Designing a minibinder against a Bacillus arabinose-binding domain protein

The target was an alpha-L-arabinofuranosidase B arabinose-binding domain-containing protein from Bacillus.

Target sequence: MAYLSLYSNNYPNMYIREVTGLGELTTIQTESDQMYASFEWTGAWRYGESGQIRLMINPLIVLRHLPEDNFRIHFSYYGPALDPEAEPKVRADSTFILEPGLIDPNQYSFRSSNYPNRYIRHRDFHLYTEPINQYPDHQYATFRRALPLYQPRYY

Starting binder: MNEEFKKLIEKLFKILEEYDKKKELSAEEMEKLLDETLEIFEEIKKTGVKEKEAKKLLYKYVAALVKVGLKFRFAPEVWEVVLKLAEIIDEIFK

Co-folded model of the target and the binder:
């Protein structure tokens, strides 16, 4: 398990953030922005490990791709008593494999476990999973790790 | 299914729908929503309901509340209450 924020390799001032249930790439301006750009990775932080990306402030919410919405990244409930028919799909859609960054092997890319040719990437500042077949798309799927931007005060 | 529980769960969803219609929520409105929700959860506990379908309905409510919380950008202390509701459901159906 690791806590983190994720920023774009090619837009290094822009972070993965939850915005109205969707995954976006944005600058971070407010404390609310920091909160919704801070995540928990449920696996070990090590290349080849699988895991889920959950909101740090509410770990009942997972980042997933939604094939029926053109593989756009959504944030969805994944907590107790999720409908038994829905639970396997949400789990599969939210399971990623942490890999060396496609443009920079010292950074990170996230490959979908259930659609193994697809990677989390940005396009027009929205997040999707897509196949990455050509340069320069590899850079759009490469992210850098930071400490979580949201850090509660200790008083 | 218990008639008292049916009335209480309908009340929960009705209250949430009224808040979801708003353009924005103040901190006071968020507190009120959660206070009303906790009060109804205590009433649900008193019904003695144990059915699997009732547990499913309560978690459907929590999922709907999470969606509202994302829409209105709940603060961390508000999210703590939402997580507490999930713990209460587990305790009711222990």
């Amino acid at each position: 398990m690791a806590y983190l924020s994720l920023y774009s390799n090619n837009y290094p001032n822009m972070y993965i953030r939850e915005v109205t249930g969707l995954g976006e790439l944005t600058t971070i301006q407010t404390e609310s922005d920091q909160m919704y750009a801070s995540f928990e990775w449920t696996g070990a932080w090590r290349y080849g490990e699988s895991g889920q990306i959950r909101l740090m402030i509410n770990p009942l919410i997972v980042l997933r791709h939604l094939p029926e919405d053109n593989f756009r990244i959504h944030f969805s409930y994944y907590g107790p008593a999720l409908d038994p028919e829905a639970e396997p799909k949400v789990r599969a859609d939210s399971t990623f494999i942490l890999e060396p960054g496609l443009i920079d092997p010292n950074q990170y890319s996230f490959r979908s476990s259930n659609y193994p040719n697809r990677y989390i990437r940005h396009r027009d500042f929205h997040l999707y999973t897509e196949p990455i077949n050509q340069y320069p798309d590899h850079q759009y799927a490469t992210f850098r790790r930071a400490l979580p931007l949201y850090q509660p005060r200790y008083y | 299914m218990n008639e008292e529980f049916k009335k209480l769960i309908e009340k929960l969803f009705k209250i949430l729908e009224e808040y979801d219609k708003k353009k924005e929520l103040s901190a006071e409105e968020m507190e009120k929503l959660l206070d009303e929700t906790l009060e109804i959860f205590e009433e649900i506990k008193k019904t003695g309901v144990k059915e699997k379908e009732a547990k499913k309905l309560l978690y459907k409510y929590v999922a709907a509340l999470v969606k509202v919380g994302l829409k209105f950008r709940f603060a961390p202390e508000v999210w703590e209450v939402v997580l507490k509701l999930a713990e209460i459901i587990d305790e009711i159906f222990k």

All structures and binding effects described here were predicted by computation, not measured.

The first variant made two edits to the binder, Tyr59→Arg and Val66→Lys. Tyr59 had rested against the target's Pro80 and Ala81, and Val66 against its Ile61. Predicted affinity was much lower, and the starting design remained the incumbent, the best so far. No reliable binding mode emerged, perhaps because charged groups had replaced two nonpolar contacts.

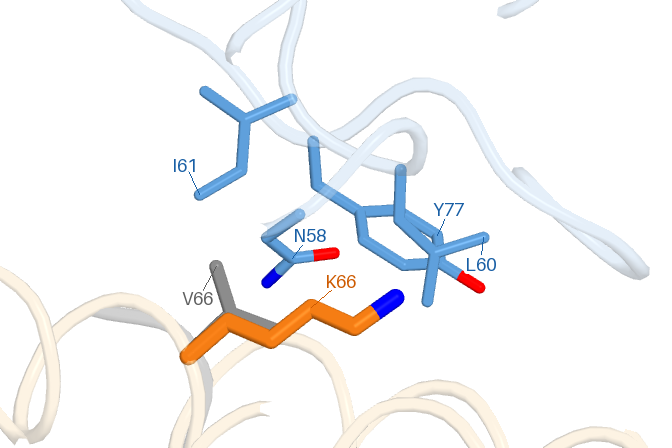
Val66→Lys on the earlier pose near target Ile61 and Tyr77, with the old side chain gray, the new one orange and target residues blue. Throughout, dashed lines are the polar contacts of just the one model drawn; the description keeps to bonds found in a majority of the models.

Arg73→Phe was paired with Ala75→Ser. Arg73, in a binder loop, lay near the target's like-charged Arg17, but formed a salt bridge and a backbone hydrogen bond with its Glu18 and leaned on its Tyr36. Ala75 grazed target Met35. The variant underperformed in silico and had no dependable pose. Phenylalanine cannot make arginine's polar bonds, a plausible cause.

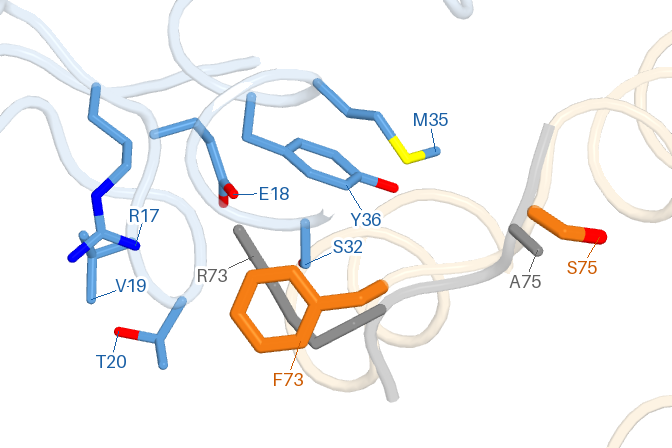
Arg73→Phe and Ala75→Ser near target Arg17, Glu18, Met35 and Tyr36.

Tyr59→Met and Pro76→Ile altered the residues lying against target Pro80 and Ala81 and against target Met35 and Tyr150, respectively. The pair was predicted to be severely damaging, and its placement was uncertain. Both replacements are hydrophobic, so nonpolar character alone was apparently not enough.

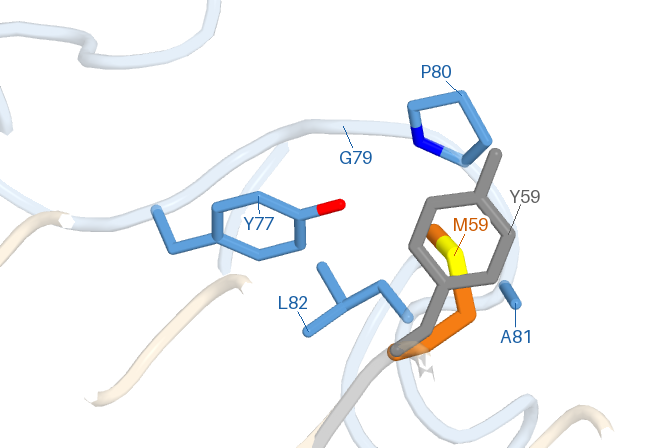
Tyr59→Met on the earlier pose near target Pro80 and Ala81.

Tyr59→His changed the same neighbor of target Pro80 and Ala81, while Val62→Gly removed a faint contact with target Tyr77. These edits were predicted to be tolerated, with no clear gain, and were not kept. His59 hydrogen-bonded to the backbone of target Ala81 and lay along Ala81, Leu82 and Asp83. Gly62 made no lasting contact, and binder Lys56 gained a salt bridge to target Glu85. Histidine's flat ring may have stood in for tyrosine's.

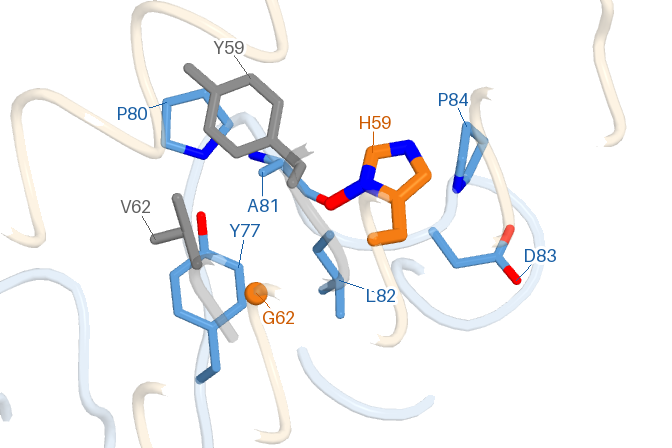
Tyr59→His and Val62→Gly near target Tyr77 and Pro80 through Pro84.

Tyr59→Arg, again at the contact with target Pro80 and Ala81, was combined with Leu70→Trp. Leu70 had nestled among the target's Glu18, Tyr36 and Ile61. This variant was expected to be a weaker binder, and no trustworthy complex was obtained. Tryptophan may have been too bulky, though the arginine could explain the loss as well.

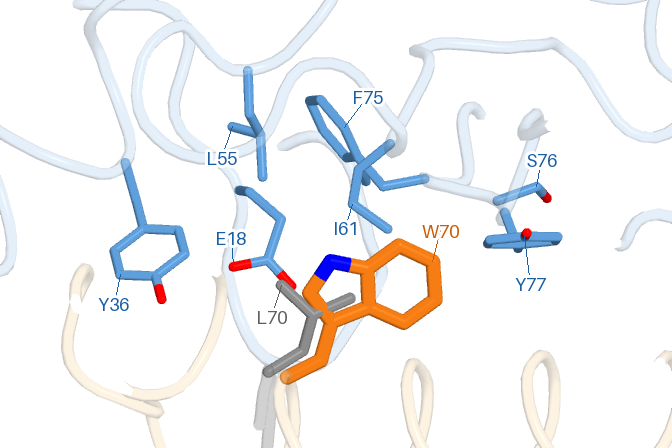
Leu70→Trp near target Glu18, Tyr36 and Ile61.

Lys56→Arg replaced a residue touching target Pro84, and Leu70→Lys the one among target Glu18, Tyr36 and Ile61. Together they were predicted to destabilize the complex greatly, leaving its geometry unresolved. The first edit conserved charge, so suspicion fell on the second, which brought a charge to a largely nonpolar site.

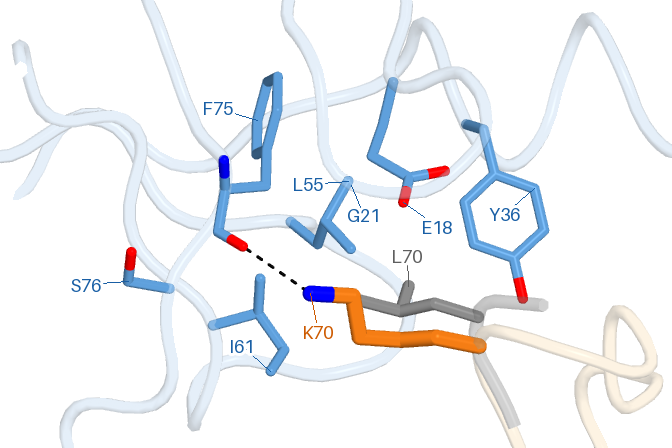
Leu70→Lys near target Glu18, Tyr36 and Ile61.

Gly69→Ala and Ala75→Glu changed residues that only brushed target Tyr36 and Met35, respectively. Predicted affinity was essentially unchanged, and the incumbent stood. Ala69 found no steady partner, but Glu75 hydrogen-bonded to target Asn58. The binder shifted, its Lys56 gaining salt bridges to target Asp83 and Glu85 while contacts with target Ile61, Tyr77 and Pro80 were lost. Gains and losses seemingly canceled.

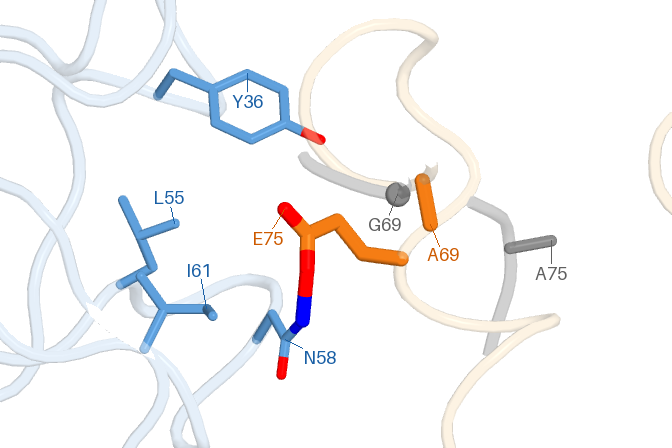
Ala75→Glu and Gly69→Ala near target Tyr36 and Asn58, with the old binder laid onto the new pose.

Ala63→Glu came with Asp90→Glu. Ala63 had sat against the target's Tyr77, and Asp90 had skimmed its Pro80. The pair was predicted to be advantageous, and this variant became the incumbent. Both new residues kept the same partners, so the contacts did not explain the gain. Glutamate favors helices more than aspartate does, which may have helped at position 90.

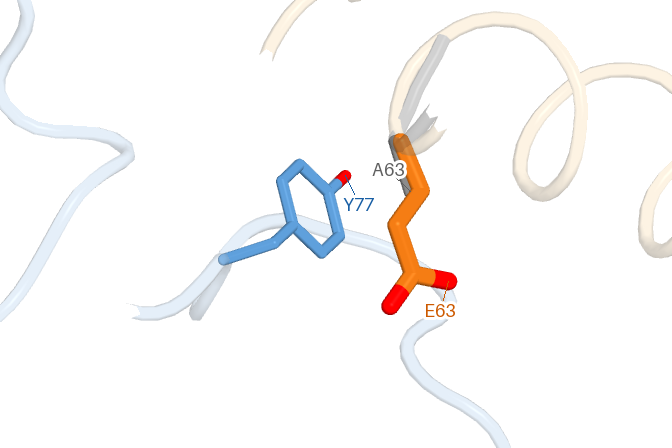
Ala63→Glu beside target Tyr77.

On this new background, Glu63→Tyr changed the neighbor of target Tyr77, and Leu70→Arg the residue beside target Glu18 and Ile61. The variant fell far below the incumbent in silico and could not be placed reliably. The nearby acidic Glu18 was apparently not enough to make a positive charge worthwhile at position 70, although the tyrosine may also have hurt.

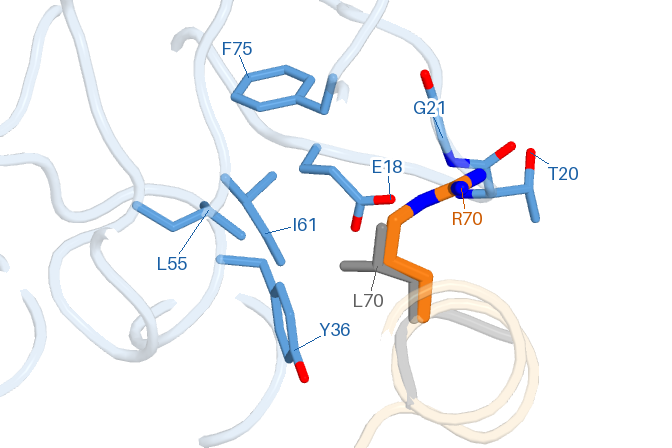
Leu70→Arg on the earlier pose near target Glu18, Tyr36 and Ile61.

Glu63→Ser and Leu70→His revisited those contacts, with target Tyr77 and with target Glu18 and Ile61. A much weaker binder was expected, with no well-defined pose. Histidine is close to leucine in size but polar, hinting that filling the space was insufficient, though its effect was not separated from the serine's.

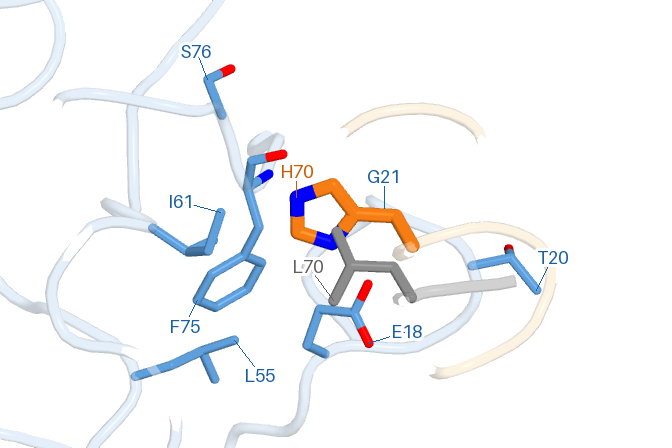
Leu70→His near target Glu18, Leu55, Ile61 and Phe75.

Glu63→Trp, next to target Tyr77, was joined by Ala86→Leu, where the alanine had no steady target contact. The edits were predicted to be highly damaging, and the binding mode was uncertain. Both added bulk, which may have kept the binder's helices from seating against the target.

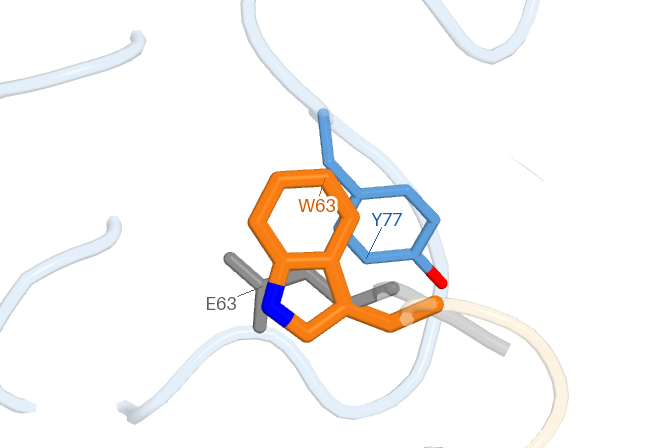
Glu63→Trp beside target Tyr77.

The single edit Glu77→Phe changed a binder residue with no persistent target contact. Predicted affinity was much higher, and the variant became the incumbent. Phe77 made no lasting contact either, but the pose shifted. Binder Lys56 gained a salt bridge to target Asp83, and binder Val62 met target Ala81. Target Tyr36 gained a backbone hydrogen bond with binder Arg73 and lost its hydrogen bond to binder Trp79. The benefit was presumably indirect, through altered helix packing or the removal of a negative charge.

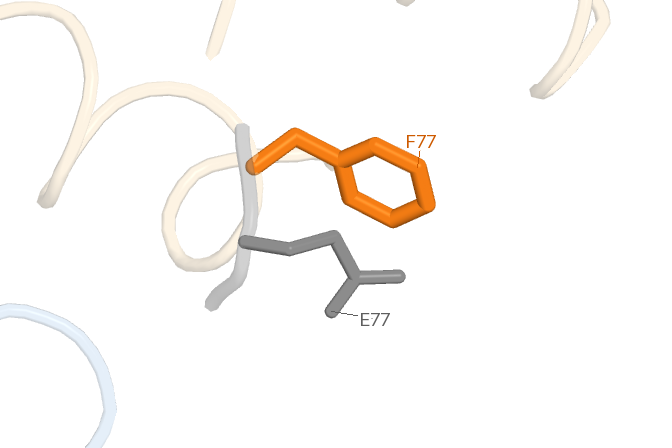
Glu77→Phe with the old binder laid onto the new pose and no target residue close enough to draw.

Leu70→Ser shortened the side chain that now lay against target Glu18 and Ile61. This edit alone was predicted to destabilize the complex severely, and no credible pose remained. With larger and charged replacements also appearing only in poorer variants, the site seemed to need a medium-sized hydrophobic group.

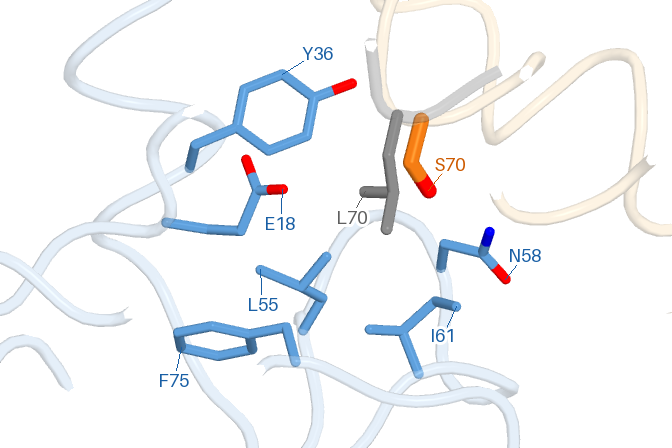
Leu70→Ser near target Glu18, Tyr36 and Ile61.

Tyr59→Arg was next combined with Val66→Leu. Tyr59 now stretched along the target loop from Ala81 to Pro84, and Val66 touched target Ile61 and Tyr77. The variant underperformed badly in silico and had no reliable placement. Arginine at 59 had accompanied a predicted loss with three different partner edits, making it the likelier cause.

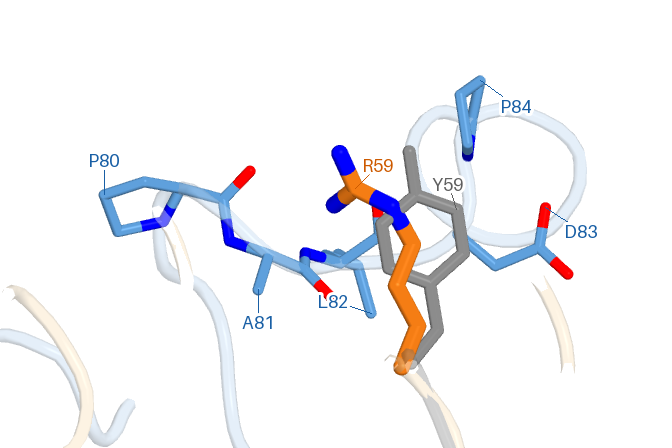
Tyr59→Arg on the earlier pose beside target Pro80 through Pro84.

Tyr59→Val changed only the residue covering target Ala81 through Pro84. Predicted affinity was far lower, and the complex was poorly defined. A short, branched side chain probably could not span the loop. Of the replacements tried here, only histidine, another aromatic ring, had appeared in a variant that held level.

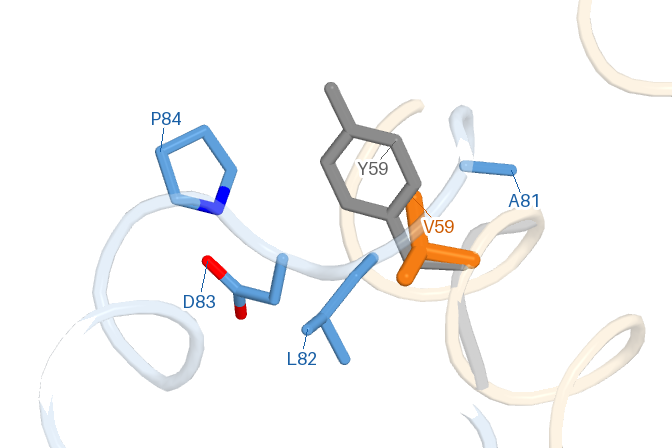
Tyr59→Val on the earlier pose beside target Ala81 through Pro84.

Arg73→Leu was made with Ile89→Phe. Arg73 had bonded to target Glu18 and Tyr36, whereas Ile89 made only glancing contact with target Ala81. The variant was expected to be a much weaker binder. Leu73 still touched Tyr36, but the position's salt bridge and hydrogen bonds vanished, as did binder Phe74's backbone bond to Tyr36. Phe89 had no steady contact. As with phenylalanine at 73, the missing polar bonds offered the simplest explanation.

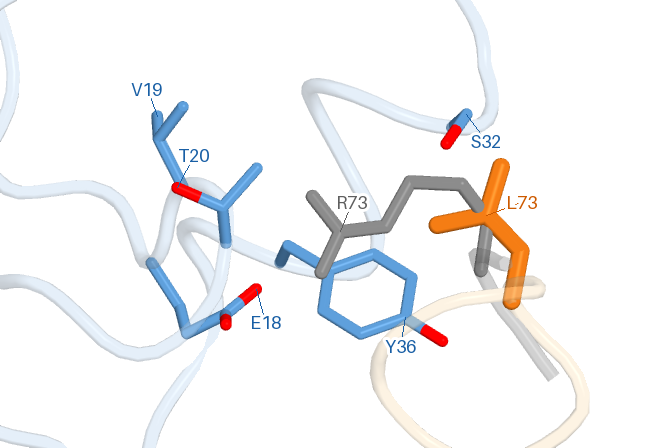
Arg73→Leu near target Glu18 and Tyr36.

Pro76→Met was paired with Trp79→Arg. Pro76 had touched target Met35 and Ile57, and Trp79 had covered target Ile57 through Leu60. The variant outperformed the incumbent in silico and replaced it. Met76 kept both partners, while Arg79 retained only Asn58 and Pro59, so the contacts gave no clear reason. Flexible methionine may have fitted the nonpolar patch better, but neither edit was tested alone.

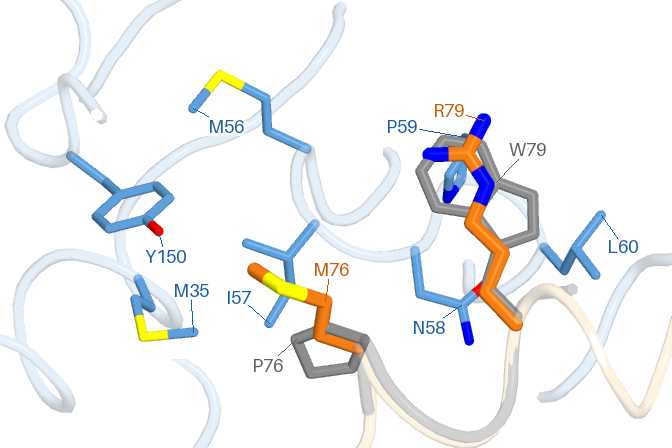
Trp79→Arg and Pro76→Met near target Met35 and Ile57 through Leu60.

That variant was the best overall, carrying Ala63→Glu, Pro76→Met, Glu77→Phe, Trp79→Arg and Asp90→Glu. It was expected to be a much stronger binder than the starting design, and its interface was modeled with confidence.

Final binder: MNEEFKKLIEKLFKILEEYDKKKELSAEEMEKLLDETLEIFEEIKKTGVKEKEAKKLLYKYVEALVKVGLKFRFAMFVREVVLKLAEIIEEIFK

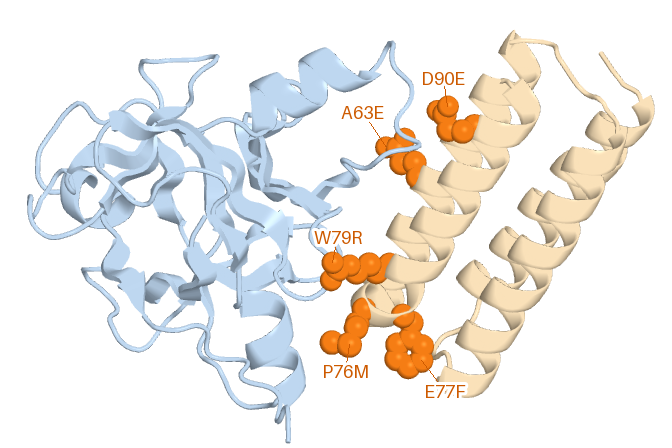
The final complex, with the target pale blue, the binder pale orange and side chains that differ from the start as orange spheres.

The predictions favored a binder that keeps three anchors: an aromatic ring at 59 along the target's Ala81 to Pro84 loop, leucine at 70 against target Glu18 and Ile61, and arginine at 73 bonding with target Glu18 and Tyr36. Around them, the final model used compact nonpolar residues, Val62, Val66, Val82, Leu83 and Ala86, to cover the target's Leu60, Ile61, Tyr77, Pro80 and Ala81. Binder Lys56 paired with target Asp83 and Glu85, and binder Ala75 made backbone hydrogen bonds with target Tyr36 and Asn58.

The predictions also favored Met76 against target Met35 and Ile57 together with Arg79 against target Asn58 and Pro59, the pair of glutamates at 63 and 90, and phenylalanine at 77, outside the contact surface. They disfavored valine at 59 and serine at 70. On the weaker evidence of paired edits, they also argued against arginine or methionine at 59, large rings at 63, a positive charge at 66, charged or aromatic side chains at 70, and nonpolar ones at 73.